# Designing a minibinder against a RiboL-PSP-HEPN domain protein

The target is a RiboL-PSP-HEPN domain-containing protein from Chryseobacterium.

Target sequence: MKTNEKIDLAGNLLNFISDNNTYSDLEDVRSITIDSIAQSVQSFLISIILSKELENIDYVQAKIYDKYTSADLETLGHNFDGFIKDAVFTKLFISTEINFRTIARHLEANPGSINKTSIKATFEKLLDTNVTNLFSTIDAYEKDIIIYFFYLRNTIHNVGIHTNPNHSIEIEDKTSVINTAKVKLELIENQTNNINYKDSLLLFEQVIKVLIKFNSLLPVGQQIKHPLADFGYN

Starting minibinder: MAKAYRYLIIYLFKNIGRLIKAIAQATDNPRAHRRLRRIAAQVEQIAANLSPDSTEDELIEAVGQLQSLLRQVQRIFREERQ

A model of the two together, with the target as the first chain:
């Protein structure tokens, strides 16, 4: 995929996030989660823009190391692209995890127990109608998106290898700003994942849509203060 | 490269509009509240009129319009302190 196409997709994602970041209480989880994700996607977009200079042999030789060859630039560009993709994935995981844990602590009689529970178990408990009915409109597809995302996070801890039974999702979102076509994403037991750039951003968009919907189901007029609220600007 | 720069500028304008709207929400004076909300809506409209394909002249005009709106916000704050 060409760098300009990568920029357009990341820019479209950033615009989508900005257009759906509408909660008025800037200290609430509904605001800070989306703000944090937007900042991560902004940094990712800046990184892609700057990475275009790594395609310029004259720039690289003048500013970095005068003995680099065109073949070295291909390796440098490939490694940098992988690094920034992993960084934005990690930032999205962190923002998502804090979102669900913050909400779970708010709803839990013993908030300390949330700190010792896996994020997957925490999320599944929030969807359990024996525990609460707030999130009953989160459907099986939306649940599968988040579970796939958590399994993908787990592969990072295992050198990129999926160690659970095979898991797959099928994404078809005609309103997507990334890809309106049908896409199948698979995690195969004892294999690495190879999610391309476009499918990665499509997954990010789907996770963000679920987060926005999930957070919209919270009680109106009651602040759920995000843990980062005391470190942000007003 | 110019197109990429426009994505970042549009994001900045949207954030400024969101910030002014949040400031308006925290403002008790009803006249100041309405003025700040109107300014926020104008900033959001400027952002909505920009695209990654906007010309340099359109961008320069949008920046000038934003600067004028920010001076109005400063004026509201000065009036509130009096």
């Amino acid at each position: 995929m060409k760098t300009n196409e990568k920029i357009d997709l990341a820019g479209n994602l950033l615009n989508f996030i900005s257009d759906n970041n509408t909660y008025s209480d800037l200290e609430d989880v509904r605001s800070i989660t989306i703000d944090s994700i937007a900042q991560s996607v902004q940094s990712f977009l800046i990184s892609i823009i700057l990475s275009k200079e790594l395609e310029n042999i004259d720039y690289v030789q003048a500013k970095i190391y005068d003995k680099y060859t065109s073949a070295d630039l291909e390796t440098l560009g490939h490694n940098f692209d992988g690094f920034i993709k992993d960084a934005v994935f990690t930032k999205l995981f962190i923002s998502t995890e804090i979102n669900f844990r913050t909400i779970a602590r708010h709803l839990e009689a013993n908030p300390g127990s949330i700190n010792k529970t896996s994020i997957k178990a925490t999320f599944e408990k929030l969807l359990d109608t024996n525990v609460t009915n707030l999130f009953s409109t989160i459907d099986a597809y939306e649940k599968d998106i988040i579970i796939y995302f958590f399994y993908l996070r787990n592969t990072i801890h295992n050198v990129g290898i999926h160690t659970n039974p095979n898991h797959s999702i099928e994404i078809e979102d005609k309103t997507s700003v990334i890809n309106t076509a049908k896409v199948k994403l698979e995690l195969i037991e004892n294999q690495t994942n190879n999610i391309n750039y476009k499918d990665s951003l499509l997954l990010f968009e789907q996770v963000i849509k679920v987060l926005i919907k999930f957070n919209s189901l919270l009680p109106v007029g009651q602040q759920i203060k995000h843990p980062l609220a005391d470190f942000g600007y007003n | 490269m110019a197109k990429a720069y426009r994505y970042l500028i549009i994001y900045l304008f949207k954030n400024i509009g969101r910030l002014i709207k949040a400031i308006a929400q925290a403002t008790d004076n009803p006249r100041a509240h309405r003025r700040l909300r109107r300014i926020a809506a104008q900033v959001e409209q400027i952002a909505a009129n920009l695209s990654p394909d906007s010309t340099e002249d359109e961008l320069i005009e949008a920046v000038g319009q934003l600067q004028s709106l920010l001076r109005q916000v400063q004026r509201i704050f000065r009036e509130e302190r009096q």

All structures and outcomes here are computed predictions, and none has been measured in the laboratory.

## Round 1. What does M1N+K3R+E44R do to the starting binder?

Prediction: The combination is computed to be favorable and becomes the parent sequence. At the binder's tip, M1 lies against target I49 and K52, whereas N1 hydrogen-bonds to target N4 and touches I7. On the first helix, R3 keeps the lysine's salt bridge to target D8 and also reaches target N4. Position 44, on the second helix, makes no lasting contact either way. No single replacement can be credited.

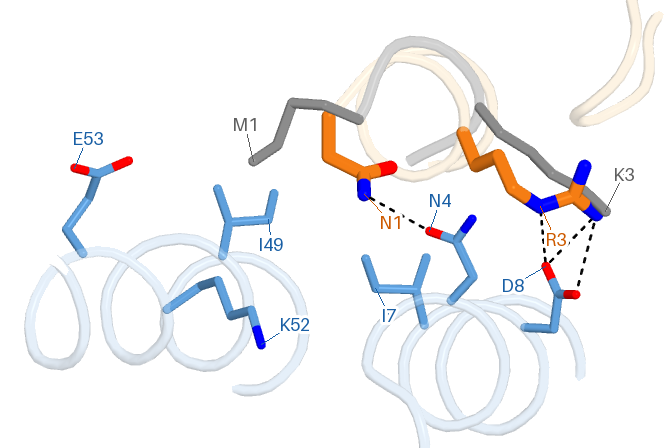
M1N and K3R near target N4, I7, D8, I49 and K52, with old side chains gray, new ones orange and target residues blue. Only one of the repeated predictions is pictured each time, with dashes for its possible hydrogen bonds; the text counts only contacts that most of the models share.

## Round 2. How does Y7A+R18T fare?

Prediction: It is very damaging, and the parent stays. The variant cannot be placed reliably on the target. In the parent, binder Y7 covers target I7, D8 and G11 and hydrogen-bonds to D8. Binder R18 hydrogen-bonds to target N21, S31 and the Y23 backbone, and pairs with D35. Two short side chains probably cannot reach these partners.

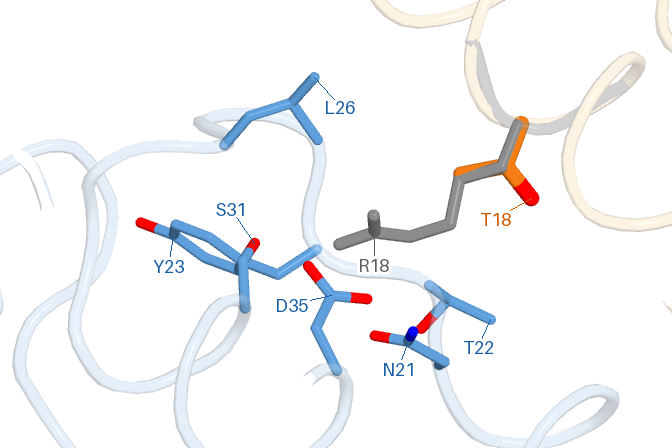
R18T, overlaid on the parent's pose, with target N21, Y23, S31 and D35.

## Round 3. What comes of Y5N+R18K+K21L+Q25A?

Prediction: This set scores above the parent and replaces it. Binder K18 gives up arginine's bonds to the target backbone but keeps the hydrogen bonds to N21 and S31 and the D35 salt bridge, so lysine appears sufficient. Binder L21 grazes target T22 and S24, A25 has less contact with S24 than glutamine did, and position 5 has no steady partner. Binder R44 gains a hydrogen bond to the target S18 backbone, though the source of the improvement is unclear.

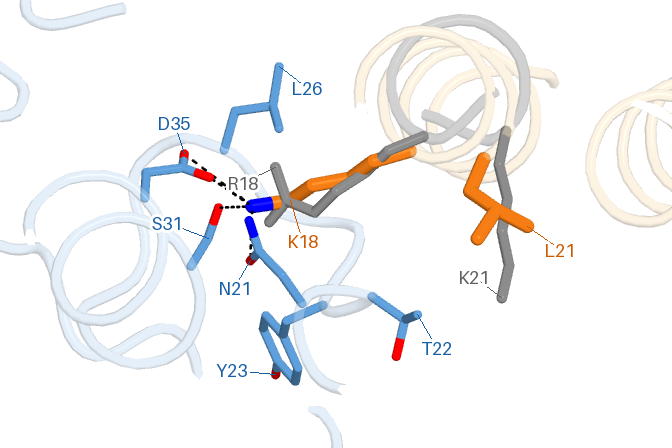
R18K and K21L beside target N21, T22, S31 and D35.

## Round 4. What is the effect of Y7I+A22Q?

Prediction: The result is a large loss, with no dependable docking, and the pair is dropped. Isoleucine lacks the flat ring that binder Y7 lays over target G11 and the hydroxyl it can offer D8. Binder A22 sits against target L26, where glutamine may be too bulky or polar. Either could be responsible.

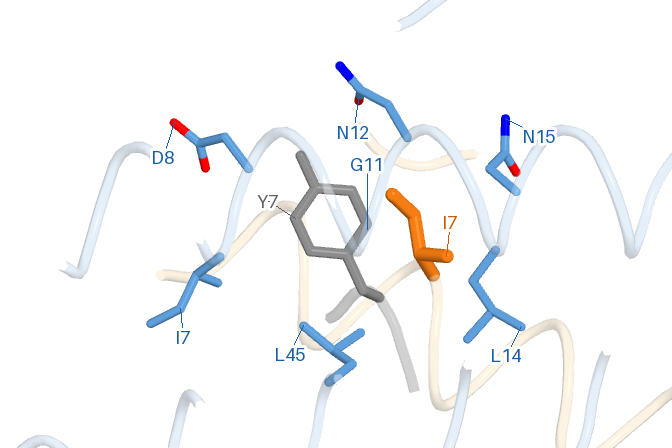
Y7I near target I7, D8 and G11.

## Round 5. Where does K14R+L21I+A22P lead?

Prediction: It scores far below the parent, which is retained. No convincing complex emerges. Arginine preserves the charge that binder K14 presents to target D19, and isoleucine is a modest change at the lightly engaged position 21. Proline is the likeliest culprit, since it tends to disrupt helices and here replaces the binder's contact with target L26.

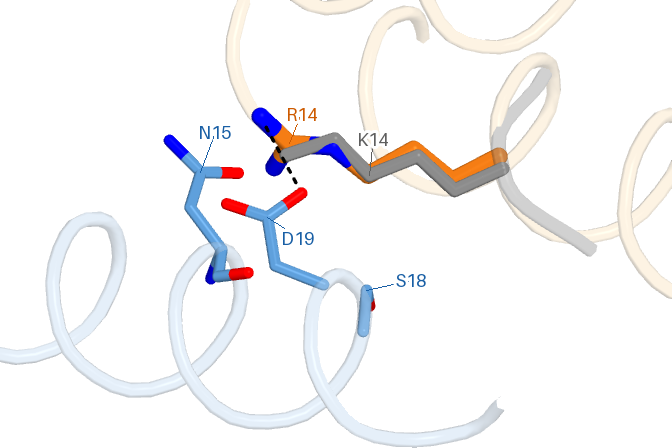
K14R with target N15, S18 and D19.

## Round 6. How does the binder respond to N1A+R3H+K14Y?

Prediction: The trio is computed to be strongly unfavorable and is set aside. Its position on the target is uncertain. Alanine lacks the amide that binder N1 offers target N4. Histidine, mostly neutral, and tyrosine replace the positive residues paired with target D8 and D19. Losing both salt bridges at once may matter, but the individual effects are unresolved.

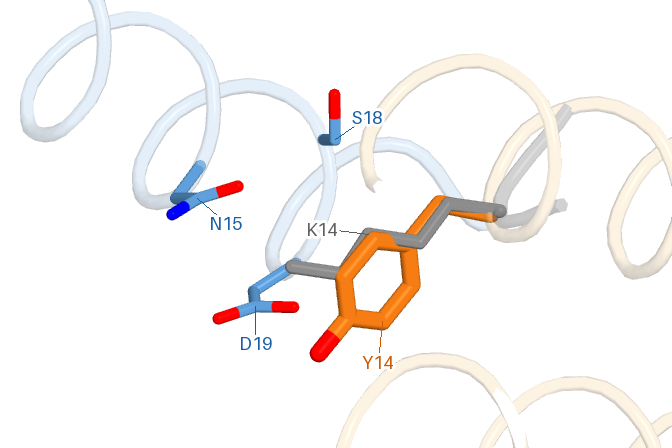
K14Y, superimposed on the parent's pose, near target N15, S18 and D19.

## Round 7. What happens with K14R+R44Y?

Prediction: The pair is harmful, so the parent stands. Binder R14 keeps lysine's hydrogen bond to target N15, contact with S18 and salt bridge to D19. Binder Y44 trades arginine's hydrogen bonds to the target S18 and D19 backbone for one to the N21 backbone and a contact with T22. Removing a positive charge near acidic D19 could explain the loss, although R14 may contribute.

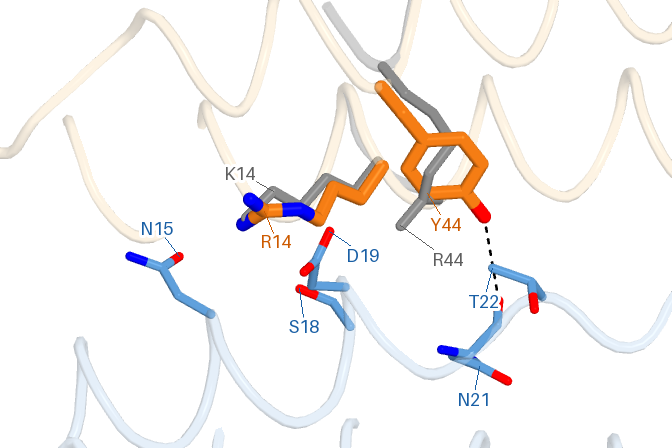
K14R and R44Y with target N15, S18, D19, N21 and T22.

## Round 8. How does N1M+Y7F+L21K compare with the parent?

Prediction: It scores much lower and is discarded. Binder M1 returns to target I49 and K52, abandoning N4 and I7. F7 still covers target D8 and G11 but loses the I7 contact and, lacking a hydroxyl, the D8 hydrogen bond. Binder K21 only brushes target T22, and hydrogen bonds from binder K14 and R44 also disappear. Since M1 and K21 are starting residues, suspicion falls on F7, without proof.

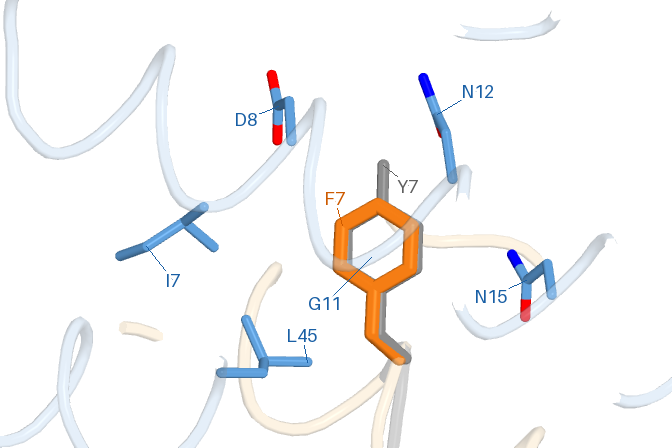
Y7F beside target I7, D8 and G11.

## Round 9. What follows from R3E+L8F+I10L+L19V?

Prediction: These replacements are highly damaging together, yield no trustworthy arrangement, and are not kept. Binder E3 would face target D8 with a like charge, and F8 may crowd the spot where leucine meets target L45 and I46. Binder I10 and L19 only skim target N15 and L26, respectively, so changing them might matter more to the binder's own fold.

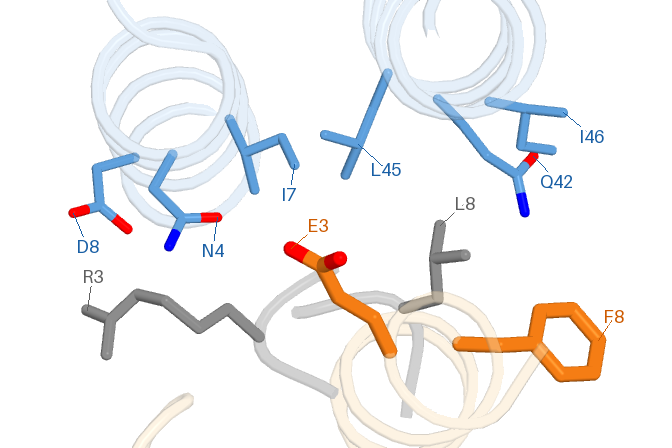
R3E and L8F, placed on the parent's pose, near target N4, D8, L45 and I46.

## Round 10. What does L12R+K14Y+I23A bring?

Prediction: It brings a gain and becomes the parent sequence. Binder Y14 rests on target S18 and D19, giving up lysine's salt bridge and its hydrogen bond to target N15. Binder Y7 now touches target N15 and R44 touches T22, while N1, R3 and R44 each lose a contact. Positions 12 and 23 have no steady target partner. Tyrosine is evidently acceptable at 14, so round 6 probably reflects its companions or sequence context.

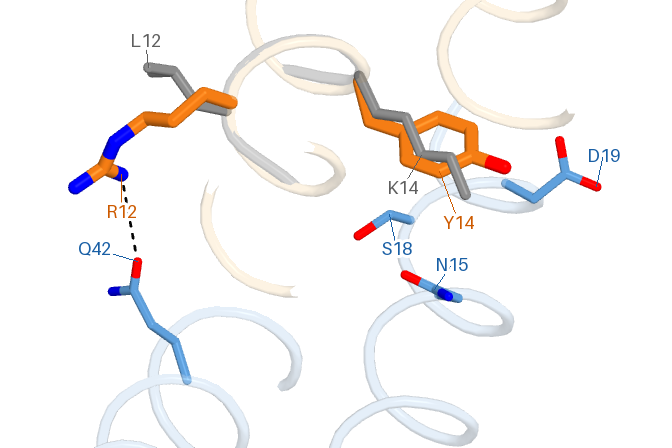
K14Y and L12R with target N15, S18, D19 and Q42.

## Round 11. What if R12L+Y14K restores two earlier residues?

Prediction: The reversal is computed to be unfavorable, and R12 and Y14 stay. Binder K14 recovers its bonds to target N15 and D19, and R44 its bond to the S18 backbone. However, binder Y7 loses touch with target N12 and N15, and R44 with T22. R12 and Y14 thus help as a pair, perhaps because the ring's packing outweighs an exposed salt bridge, though their shares are unknown.

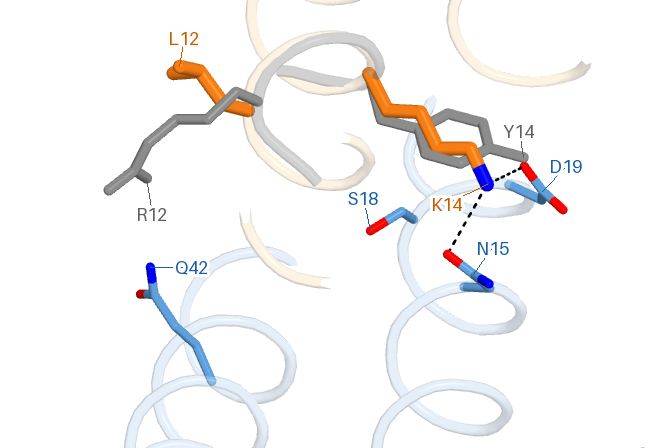
Y14K and R12L near target N15, S18, D19 and Q42.

## Round 12. How does Y11R+L21Q turn out?

Prediction: It is severely harmful, leaving the parent in place and the variant without a clear binding mode. Binder Y11 nestles against target L14, A38 and Q42, a partly nonpolar site that probably suits a ring better than a charge. Glutamine also makes the binder's contact with target T22 more polar, so the blame cannot be assigned firmly.

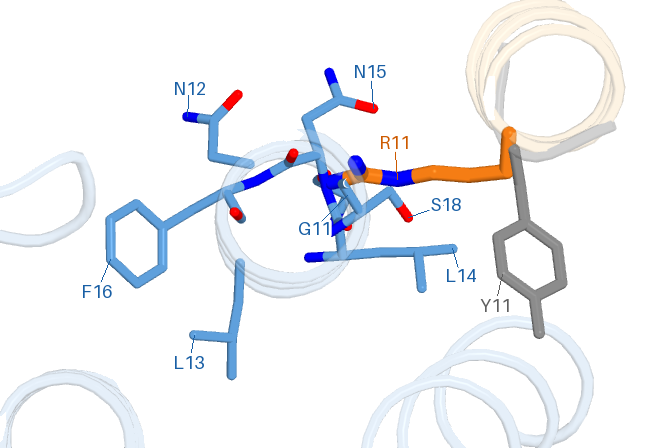
Y11R, overlaid on the parent's pose, near target G11, L14 and N15.

## Round 13. What is the outcome of R3K+I10L+Y14L?

Prediction: A steep loss rules this variant out, and its docking is unresolved. Binder K3 pairs with target D8 in the starting design, making it a weak suspect. L14 offers target S18 and D19 neither a broad ring nor a positive charge. I10L recurs from round 9 and could also contribute.

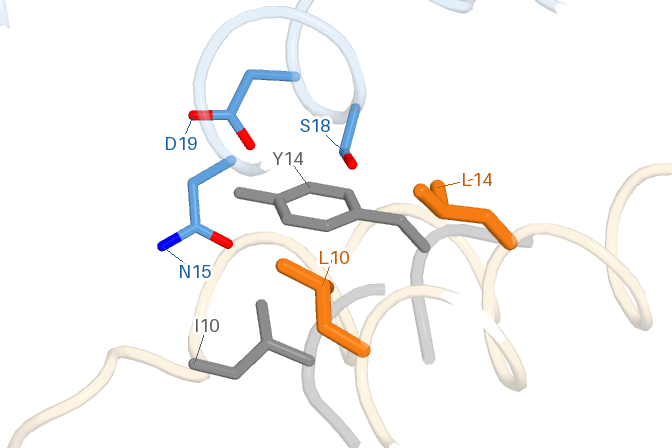
Y14L and I10L with target N15, S18 and D19.

## Round 14. What difference does L21I+A26K make?

Prediction: The pair is advantageous and is carried forward. Binder I21 contacts both T22 and S24 on a target loop, where leucine engages only T22, suggesting a closer fit. Position 26 has no steady contact before or after. Binder R3 regains target N4, and R44 hydrogen-bonds to the D19 backbone. The acceptance of I21 here strengthens the case against proline in round 5.

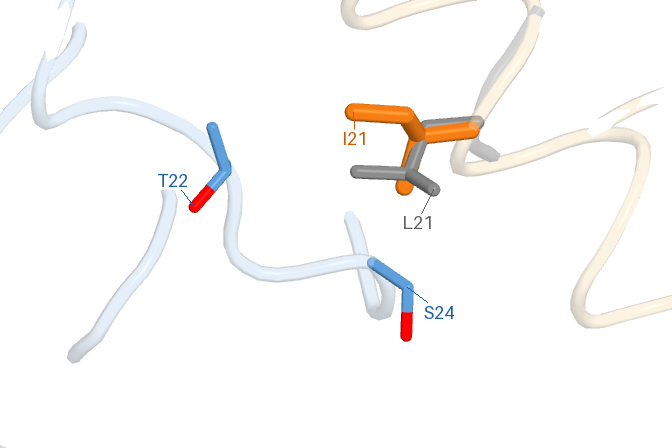
L21I beside target T22 and S24.

## Round 15. How does N15K+V63Y affect the design?

Prediction: It is helpful and gives a new parent sequence. Neither binder position 15, on the first helix, nor 63, on the third, holds a contact with the target before or after. Binder N1 regains target I7, but the contacts do not explain the gain well.

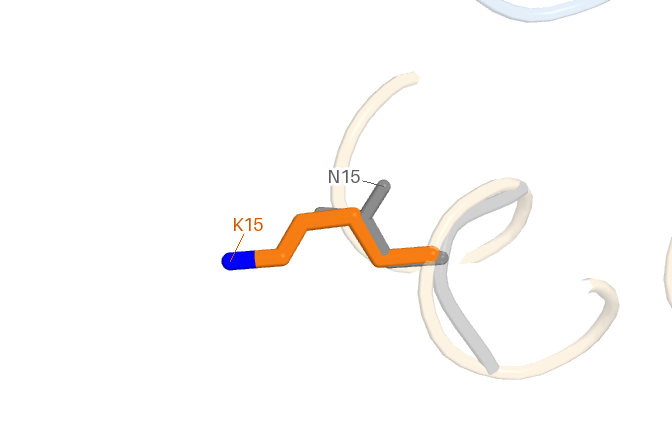
N15K on the binder, with no target residue close enough to show.

## Round 16. What results from L8G+I10V+I21F?

Prediction: The variant falls far below the parent, lacks a credible placement, and is rejected. Glycine removes the binder side chain that meets target L45 and I46 and may loosen the helix. V10 shortens a residue that grazes target N15, while F21 may be too large beside target T22 and S24.

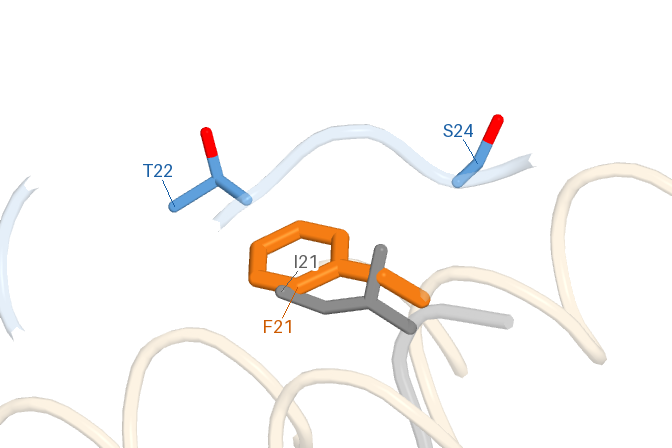
I21F next to target T22 and S24.

## Which design scores highest overall?

The round 15 design, which also carries the replacements accepted in rounds 1, 3, 10 and 14, scores far above the start and has a confidently modelled interface.

Final sequence: NARANRYLIIYRFYKIGKLIIAAAAKTDNPRAHRRLRRIAAQVRQIAANLSPDSTEDELIEAYGQLQSLLRQVQRIFREERQ

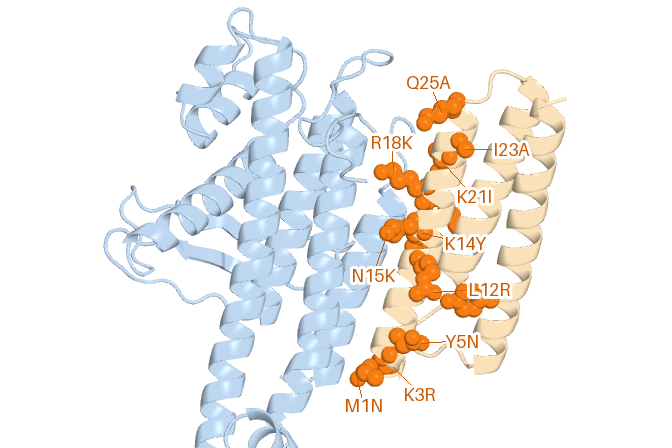
The final complex, with the target pale blue, the binder pale orange and side chains that differ from the start as orange spheres.

## What does this target want from a binder?

The predictions favor a helix with a nonpolar and aromatic face. Small binder A4 meets target I7 and I49, and L8 meets L45 and I46. Binder Y7 covers target G11 and hydrogen-bonds to D8, Y11 fits against L14, A38 and Q42, and Y14 lies over S18 and D19. At the target loop, binder I21 touches T22 and S24, and small A22 touches L26.

They also favor positive side chains opposite the target's aspartates: binder R3 at D8, K18 at D35 and R44 at D19. Binder N1 adds a hydrogen bond to target N4.

Because replacements always come in groups, the cautions are inferences. The predictions argue against giving up tyrosine at binder position 7 or 11, a negative charge at 3, a short side chain at 18, glycine or phenylalanine at 8, proline or glutamine at 22, and replacing I10.